Interviewer: The target is a type II toxin-antitoxin system RelE/ParE family toxin from Cyanophyceae: MTGSQKCLKVPTRNFERWLKRLIKRYKGSGNKQAFQMFISQLIDNLCIDPRPSNSALEPIPGKMTLPQELEFRKLRFAMPGLRGASGQGRLMYLINSVQNPIIIILVWIYTHEEFEGRPDEKSLQAALQDAINSLPGETDSSDNNGSSRQI

The starting minibinder has 93 residues: DDDDDKEFDGPFYRARYRLKDGIYLIAQPIIKSSDPDDPDFKKVQIALVDKKGNITVFDADEIDKLSDEGKKALKKFKKKVKKKLKEEDDDDD

Predicted starting complex, target first:
Amino acid sequence: MTGSQKCLKVPTRNFERWLKRLIKRYKGSGNKQAFQMFISQLIDNLCIDPRPSNSALEPIPGKMTLPQELEFRKLRFAMPGLRGASGQGRLMYLINSVQNPIIIILVWIYTHEEFEGRPDEKSLQAALQDAINSLPGETDSSDNNGSSRQI
Amino acid sequence: DDDDDKEFDGPFYRARYRLKDGIYLIAQPIIKSSDPDDPDFKKVQIALVDKKGNITVFDADEIDKLSDEGKKALKKFKKKVKKKLKEEDDDDD
């Protein structure tokens, strides 16, 4: 076996919230679970190939800078069983491939039904800053006062 | 002195445990199996962030390489997932 690359997947709170919204579009626990498995597989595939052909560099919001080791990208995917704008899925993520393991930070997931282009600049800037702050390290969970954010 | 992860509110089971060799980040997508008493942990990911900030990732087939602290963290995680699944066993019939 060649090329077993280790990969750390970091879902952000924003990504989790928006994925939950998309899951609600599917009726019945079976369909919801099938969609969750589909998304889990998309993420696993990013660990194997962080820059697939259906992904492109995404412009950084104009009033922020990213650490040099982070690359902002957007993956295009089809929402299973949906058409039109609601079938046009987008997954925004940050890659750190300078070190081992590769780190993939999941920033946002949405369809063209919610955003024709992408989330507004201020919201995207806030989501990216939160994603950067989600990088692994010693974190005192009590500092955030948000029990839903303890990881 | 373990930090308890309260973030089972989203589509991923996630936990963070601070143990003596560092912080363990454990995550798995929420996948409801046909048997809620025997969930499938084949997609679990365990990461150790040591005190210097070095990250070591263990996939599900590398459990035997975990230290005793890492195995303790994984055991805690599995227990919490099973408890959460029983609490959310709703009758959607």

Where do they meet?

Designer: Along the target's strand from Lys6 to Arg13, its helices carrying Glu16 and Met37, and its loops at Pro101 and Pro136. All structures and binding effects here are computed predictions, not measurements.

Interviewer: In the first trial, is E7R/D9L/A47L bad news for binding? Binder Glu7 and Asp9 form salt bridges with target Arg13 and Lys20; Ala47 grazes target Leu8.

Designer: Yes, predicted binding suffers badly, and no reliable pose emerges. Losing those bridges and setting arginine against arginine are plausible causes.

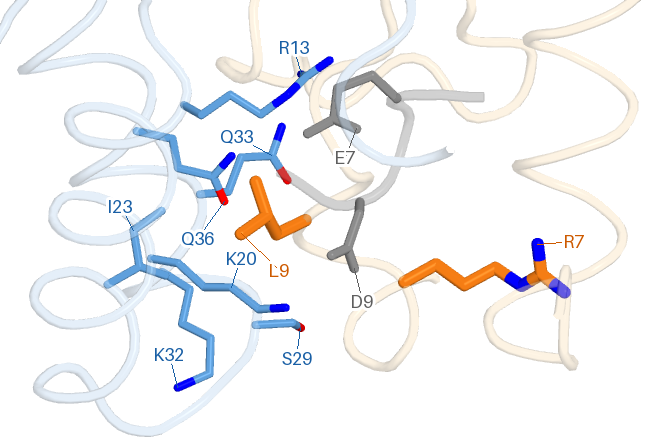
D9L/E7R overlaid on the earlier pose near target Arg13 and Lys20, with old side chains gray, new ones orange and target residues blue. These views use one predicted model apiece and draw its polar contacts as dashes; the discussion ignores those that don't recur across predictions.

Interviewer: How does K6R/P11D/V49Q compare? Binder Lys6 has no steady contact, Pro11 rests against target Glu16, Leu19 and Ile23, and Val49 meets target Pro136.

Designer: It is predicted to bind far more weakly, with no dependable placement. Aspartate probably suits that partly greasy, partly acidic patch poorly.

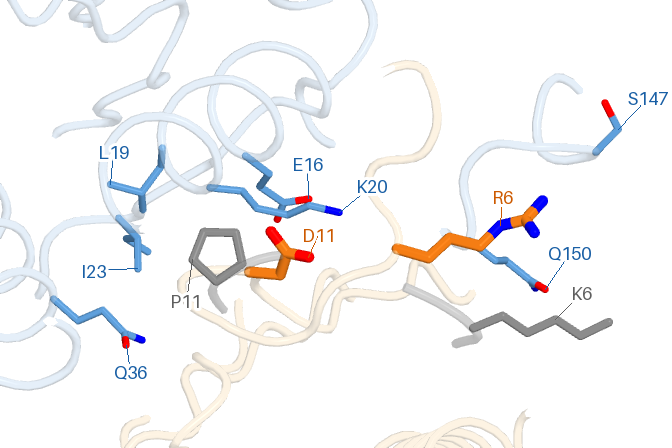
P11D/K6R, with target Glu16, Leu19, Lys20 and Ile23.

Interviewer: Does D5E/I26Y/V57L weaken or strengthen the grip? Only binder Val57 has a steady partner, target Pro101.

Designer: It strengthens the predicted grip and becomes the incumbent, the design to build on. Leu57 reaches target Lys6, Cys7, Leu8 and Pro101, and in a shifted pose binder Ser33 hydrogen-bonds to target Gln33. Broader packing may help, but no substitution is isolated.

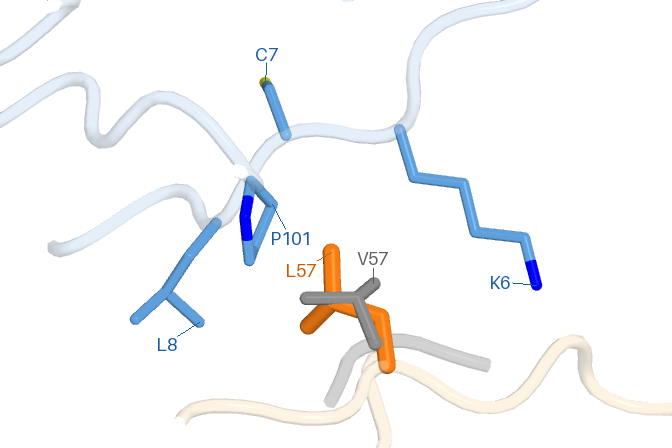
V57L, with target Lys6, Cys7, Leu8 and Pro101.

Interviewer: Does K32M/D59L reduce the hold? Binder Lys32 brushes target Ser29 and Gln36; Asp59 pairs with target Lys6.

Designer: Yes, the modelled hold is reduced. Met32 finds no partner, and Leu59 lies against target Ser4 and Lys6. That lysine also loses binder Glu62, suggesting packing cannot replace charge pairing here.

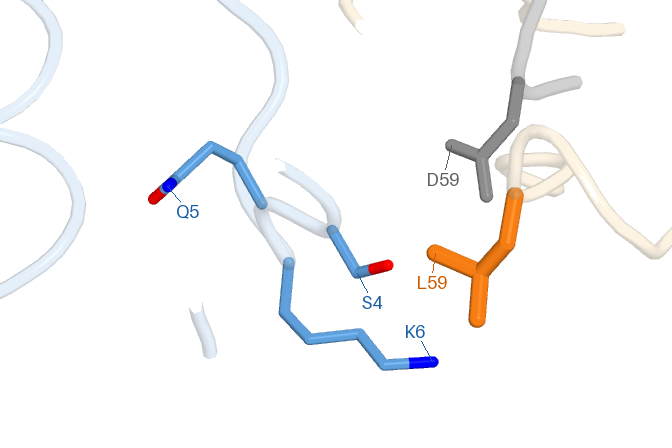
D59L, with target Ser4, Gln5 and Lys6.

Interviewer: Does R16N/S33V undermine the incumbent? Binder Arg16 lacks steady contacts; Ser33 hydrogen-bonds to target Gln33.

Designer: No, predicted binding improves, and both carry forward. Neither new residue steadily touches the target, but binder Phe12 gains a backbone hydrogen bond to target Glu16 and packing against Ile43. The benefit may be indirect, and comes despite binder Asp9 and Glu62 losing their salt bridges.

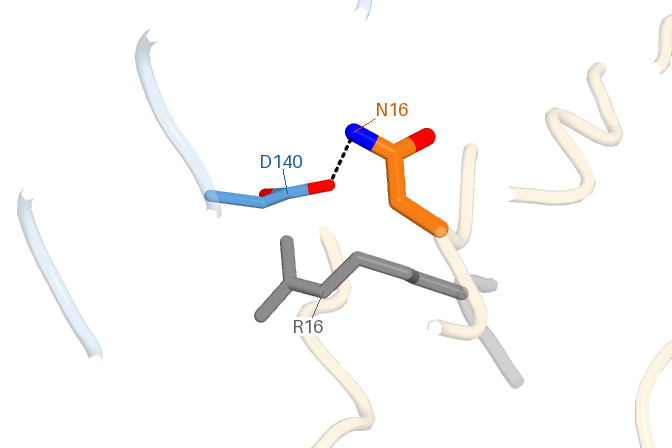
R16N, with target Asp140.

Interviewer: Would you anticipate weaker binding from Q28Y/L57V? Binder Gln28 has no steady partner; Leu57 covers target Lys6 through Leu8, plus Pro101.

Designer: No, far better binding is expected, making this the incumbent. Val57 keeps target Leu8 and Pro101 and adds a backbone hydrogen bond to Lys6, which regains binder Glu62. Tyr28 makes no lasting contact, and credit cannot be divided, but leucine is apparently dispensable.

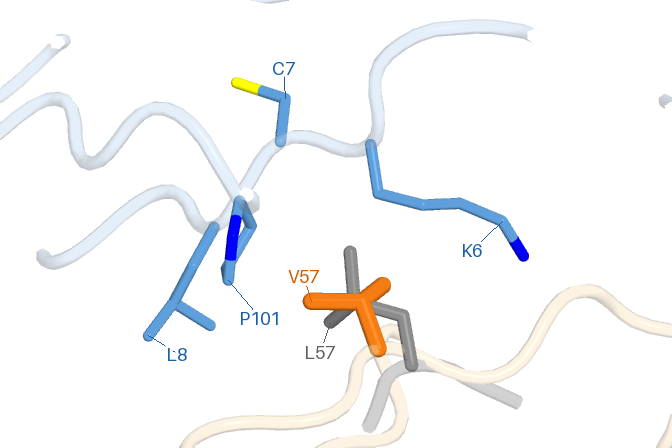
L57V, with target Lys6, Cys7, Leu8 and Pro101.

Interviewer: Is F12M/D59F bad news? Binder Phe12 nestles among target Pro11, Phe15, Glu16, Leu19 and Ile43; Asp59 pairs with target Lys6.

Designer: Yes, computed binding falls steeply, leaving the pose uncertain. Flexible methionine may fill the ring's space poorly, and Phe59 cannot form a salt bridge.

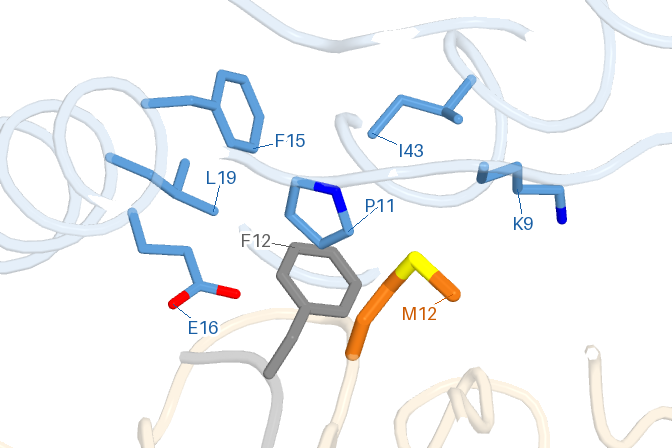
F12M, with target Pro11, Phe15, Glu16, Leu19 and Ile43.

Interviewer: Describe how I30F/K52R binds. Binder Ile30 makes a backbone hydrogen bond to target Gln36; Lys52 skims target Glu138.

Designer: Far more weakly than the incumbent, by prediction. Arg52 has no steady contact, while Phe30 reaches target Leu19, Gln36, Ile39 and Ser40. The pose shifts and binder Phe12 loses target Phe15, so the added ring may unseat an existing anchor.

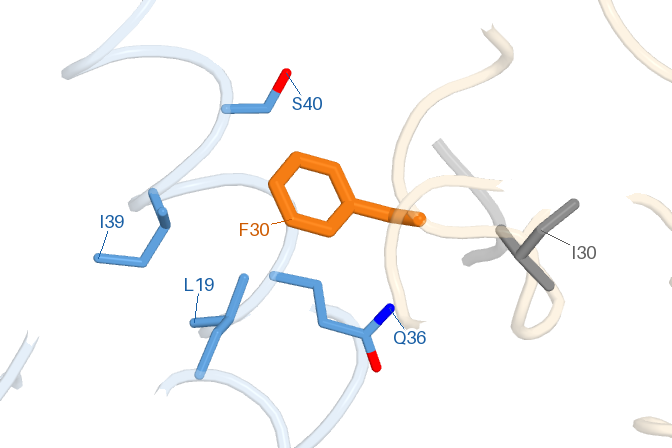
I30F, with target Leu19, Gln36, Ile39 and Ser40.

Interviewer: Does I23T/E62L tighten or loosen the grip? Binder Ile23 touches target Pro136; Glu62 bridges to target Lys6.

Designer: The predicted grip loosens greatly, with no trustworthy pose. Threonine offers less nonpolar surface and leucine no charge; either could matter.

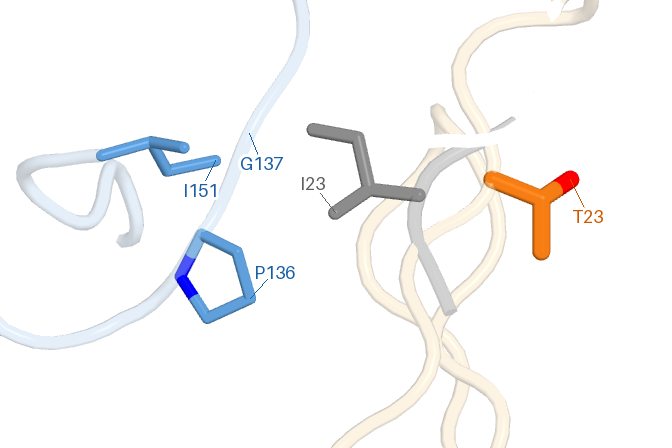
I23T overlaid on the earlier pose near target Pro136 and Gly137.

Interviewer: Does R18L/E62R lessen the hold? Binder Arg18 grazes target Thr139; Glu62 pairs with target Lys6.

Designer: Yes, the modelled hold drops sharply, and placement is unresolved. Arg62 would likely repel the lysine that glutamate attracts.

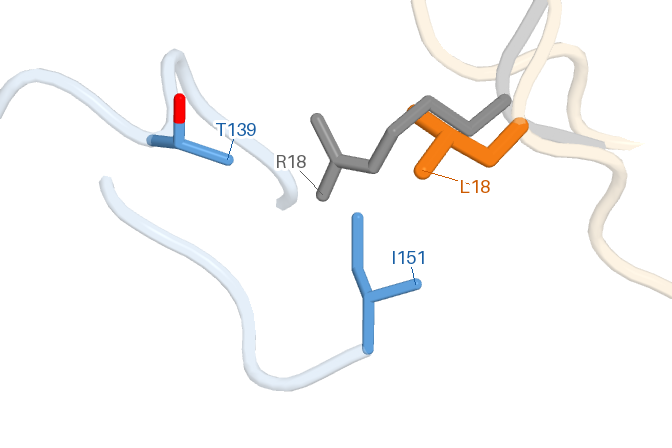
R18L overlaid on the earlier pose near target Thr139 and Ile151.

Interviewer: Does K32G/K52R undercut the incumbent? Binder Lys32 touches target Ser29 and makes a backbone hydrogen bond to Gln33; Lys52 skims target Glu138.

Designer: Yes, predicted binding declines. Gly32 bonds to target Gln36 instead, Arg52 has no partner, and binder Ile31 loses target Gln33 and Met37. Glycine may make this loop too flexible.

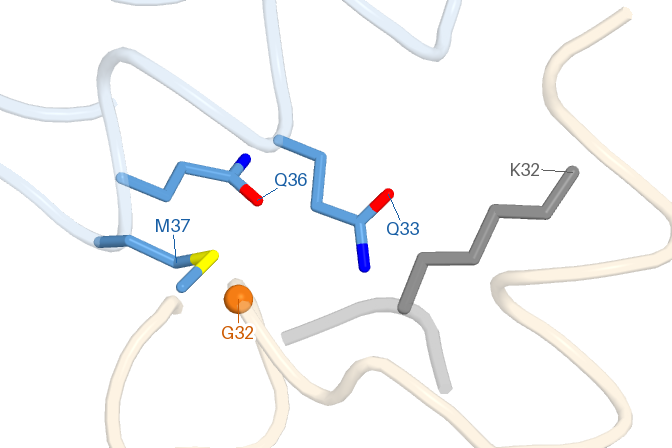
K32G near target Gln33, Gln36 and Met37, with the old binder overlaid on the new pose.

Interviewer: Should I30L/I31V/I55Q bind less well? Binder Ile30 bonds to target Gln36, Ile31 lies against target Gln33, Gln36 and Met37, and Ile55 meets target Pro101.

Designer: Yes, much weaker binding is anticipated, without a credible pose. Shrinking one hydrophobic contact while making another polar may weaken separate patches together.

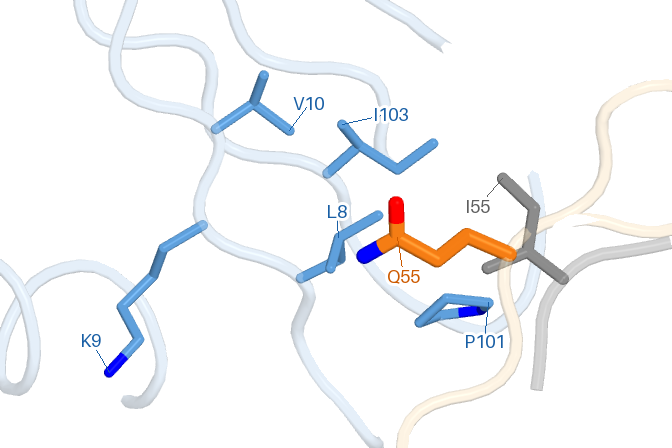
I55Q overlaid on the earlier pose near target Leu8, Pro101 and Ile103.

Interviewer: Does N16R/L25Y spell trouble? Binder Asn16 has no steady contact; Leu25 rests on target Pro136.

Designer: Yes, predicted binding suffers greatly. Arg16 hydrogen-bonds to the target backbone from Ser134 to Pro136, and Tyr25 touches target Leu8 and Pro136. But binder Pro11 loses target Lys20 and Ile23, so the new contacts may draw the binder away from that helix.

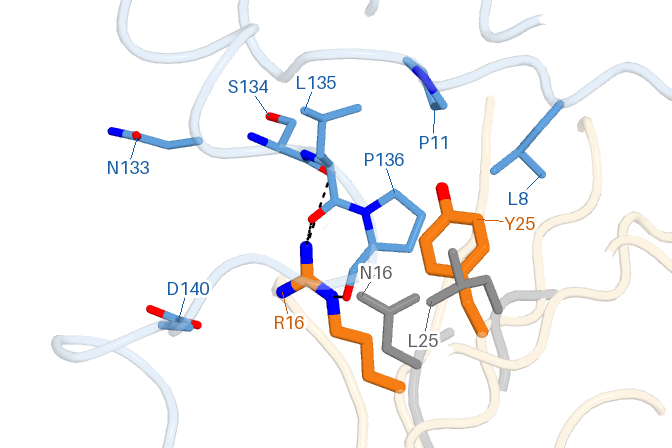
N16R/L25Y, with target Leu8, Ser134, Leu135 and Pro136.

Interviewer: How does R18T/I23V/P29A compare? Binder Ile23 contacts target Pro136, while Arg18 and Pro29 only brush target Thr139 and Ser40.

Designer: Modelled binding is far weaker. None of the replacements keeps steady contact, and binder Arg14 stops packing against target Pro11. Smaller side chains may leave the pose poorly supported.

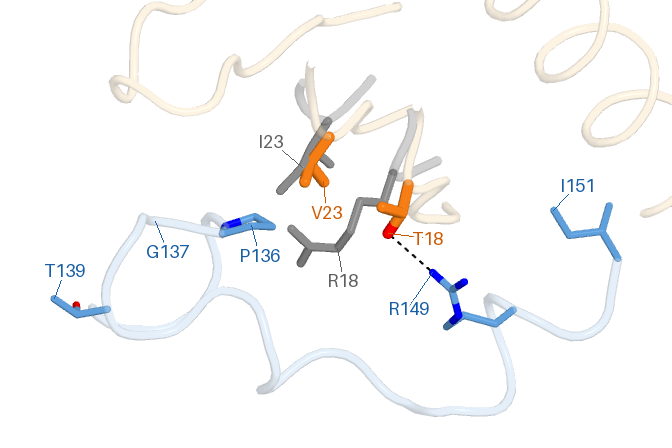
I23V/R18T, with target Pro136, Gly137 and Thr139.

Interviewer: Does N16R/L25R strengthen or weaken the grip? Again, binder Asn16 is unpartnered and Leu25 meets target Pro136.

Designer: It greatly weakens the predicted grip. Neither arginine finds a lasting contact, and the pose shifts. Leucine may suit that proline better than arginine or tyrosine, though both trials also include N16R.

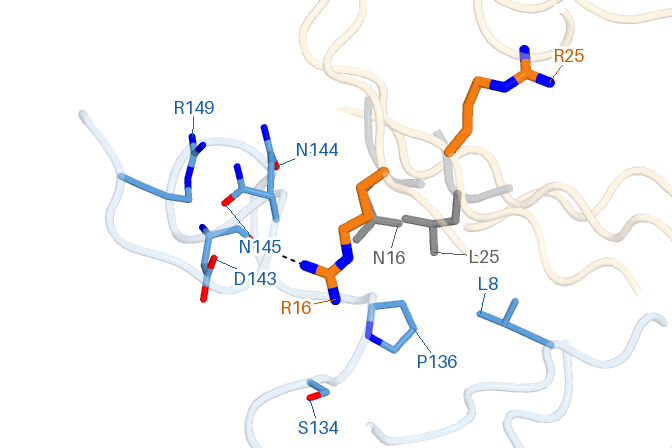
N16R/L25R, with target Leu8, Ser134 and Pro136.

Interviewer: Does R14Y/D50L/V57A reduce the hold? Binder Arg14 bonds to target Glu16 and the Pro11 backbone, Asp50 has no steady partner, and Val57 contacts target Lys6, Leu8 and Pro101.

Designer: Yes, the computed hold is much reduced. Tyr14 merely rests against target Pro11, and Ala57 keeps only target Pro101. Losing arginine's polar bonds and valine's bulk probably contributes.

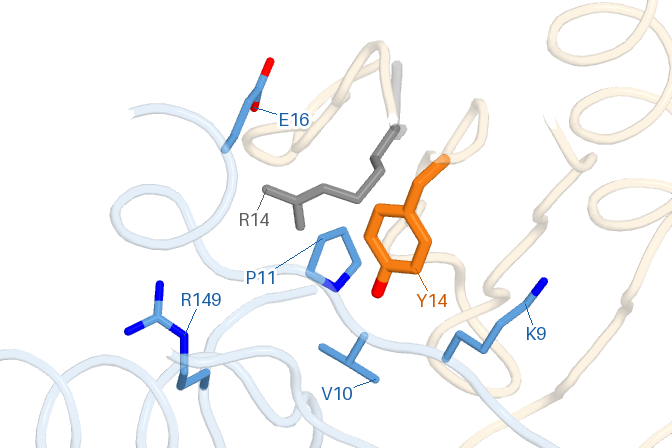
R14Y, with target Pro11 and Glu16.

Interviewer: Does P29E/D59N undermine the incumbent? Binder Pro29 grazes target Ser40; Asp59 pairs with target Lys6.

Designer: Yes, severely, in the prediction. Glu29 bonds to target Lys9 and Ser40 but sits near acidic Asp44, while Asn59 hardly reaches target Lys6. Repulsion, the lost bridge and a shifted pose may outweigh the gains.

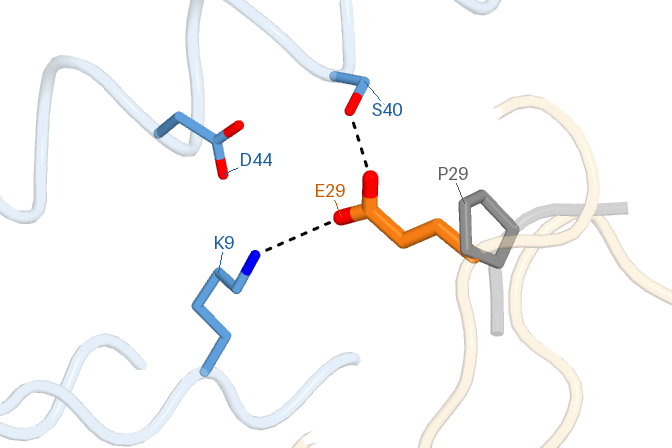
P29E, with target Lys9, Ser40 and Asp44.

Interviewer: Would you expect P11F/E62L to bind less well? Binder Pro11 sits against target Glu16, Leu19, Lys20 and Ile23; Glu62 pairs with target Lys6.

Designer: Yes, far weaker binding is expected, with no reliable pose. Phenylalanine may crowd the helix, though losing the acid could suffice.

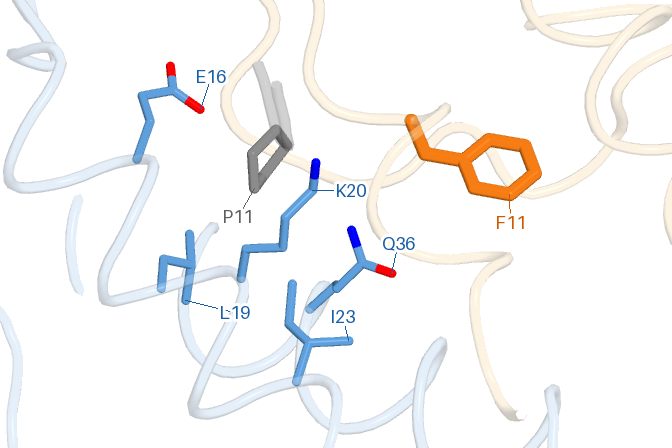
P11F overlaid on the earlier pose near target Glu16, Leu19, Lys20 and Ile23.

Interviewer: Which design is best overall?

Designer: The one carrying D5E/R16N/I26Y/Q28Y/S33V: DDDDEKEFDGPFYRANYRLKDGIYLYAYPIIKVSDPDDPDFKKVQIALVDKKGNITVFDADEIDKLSDEGKKALKKFKKKVKKKLKEEDDDDD

It is predicted to bind far better than the start, with a confidently modelled interface. None of its substituted residues steadily touches the target, so their contacts don't explain the gain.

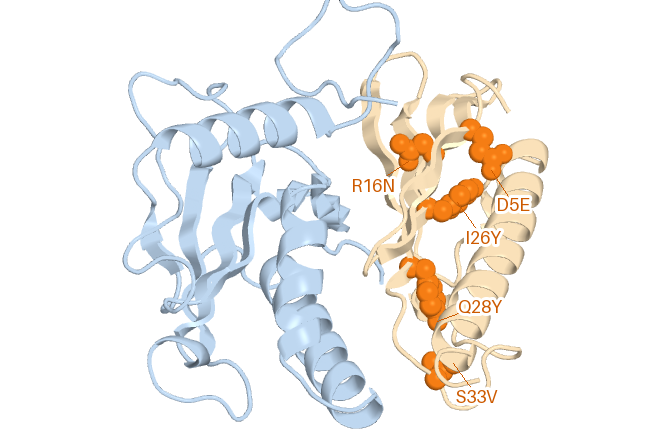
The final complex, target pale blue and binder pale orange, with substituted side chains as orange spheres.

Interviewer: What does this target want from a binder?

Designer: The predictions favor compact Pro11 and aromatic Phe12 against the target helix around Leu19, with binder Arg14 pairing with target Glu16. Along the target's strand, they favor binder Gln45 bonding to the Lys9 backbone, Val57 against target Leu8, and acidic Asp59 and Glu62 beside target Lys6. Aliphatic binder residues supply the rest: Ile23 and Leu25 on target Pro136, Ile55 on target Pro101, and Ile31 on target Met37.

Because the substitutions come in groups, individual preferences are inferences. Still, the predictions disfavor removing those acids, trimming or adding polarity to the hydrophobic contacts, and putting a ring at binder position 30 or glycine at 32. New contacts seem a poor trade when they displace binder Pro11 and Phe12.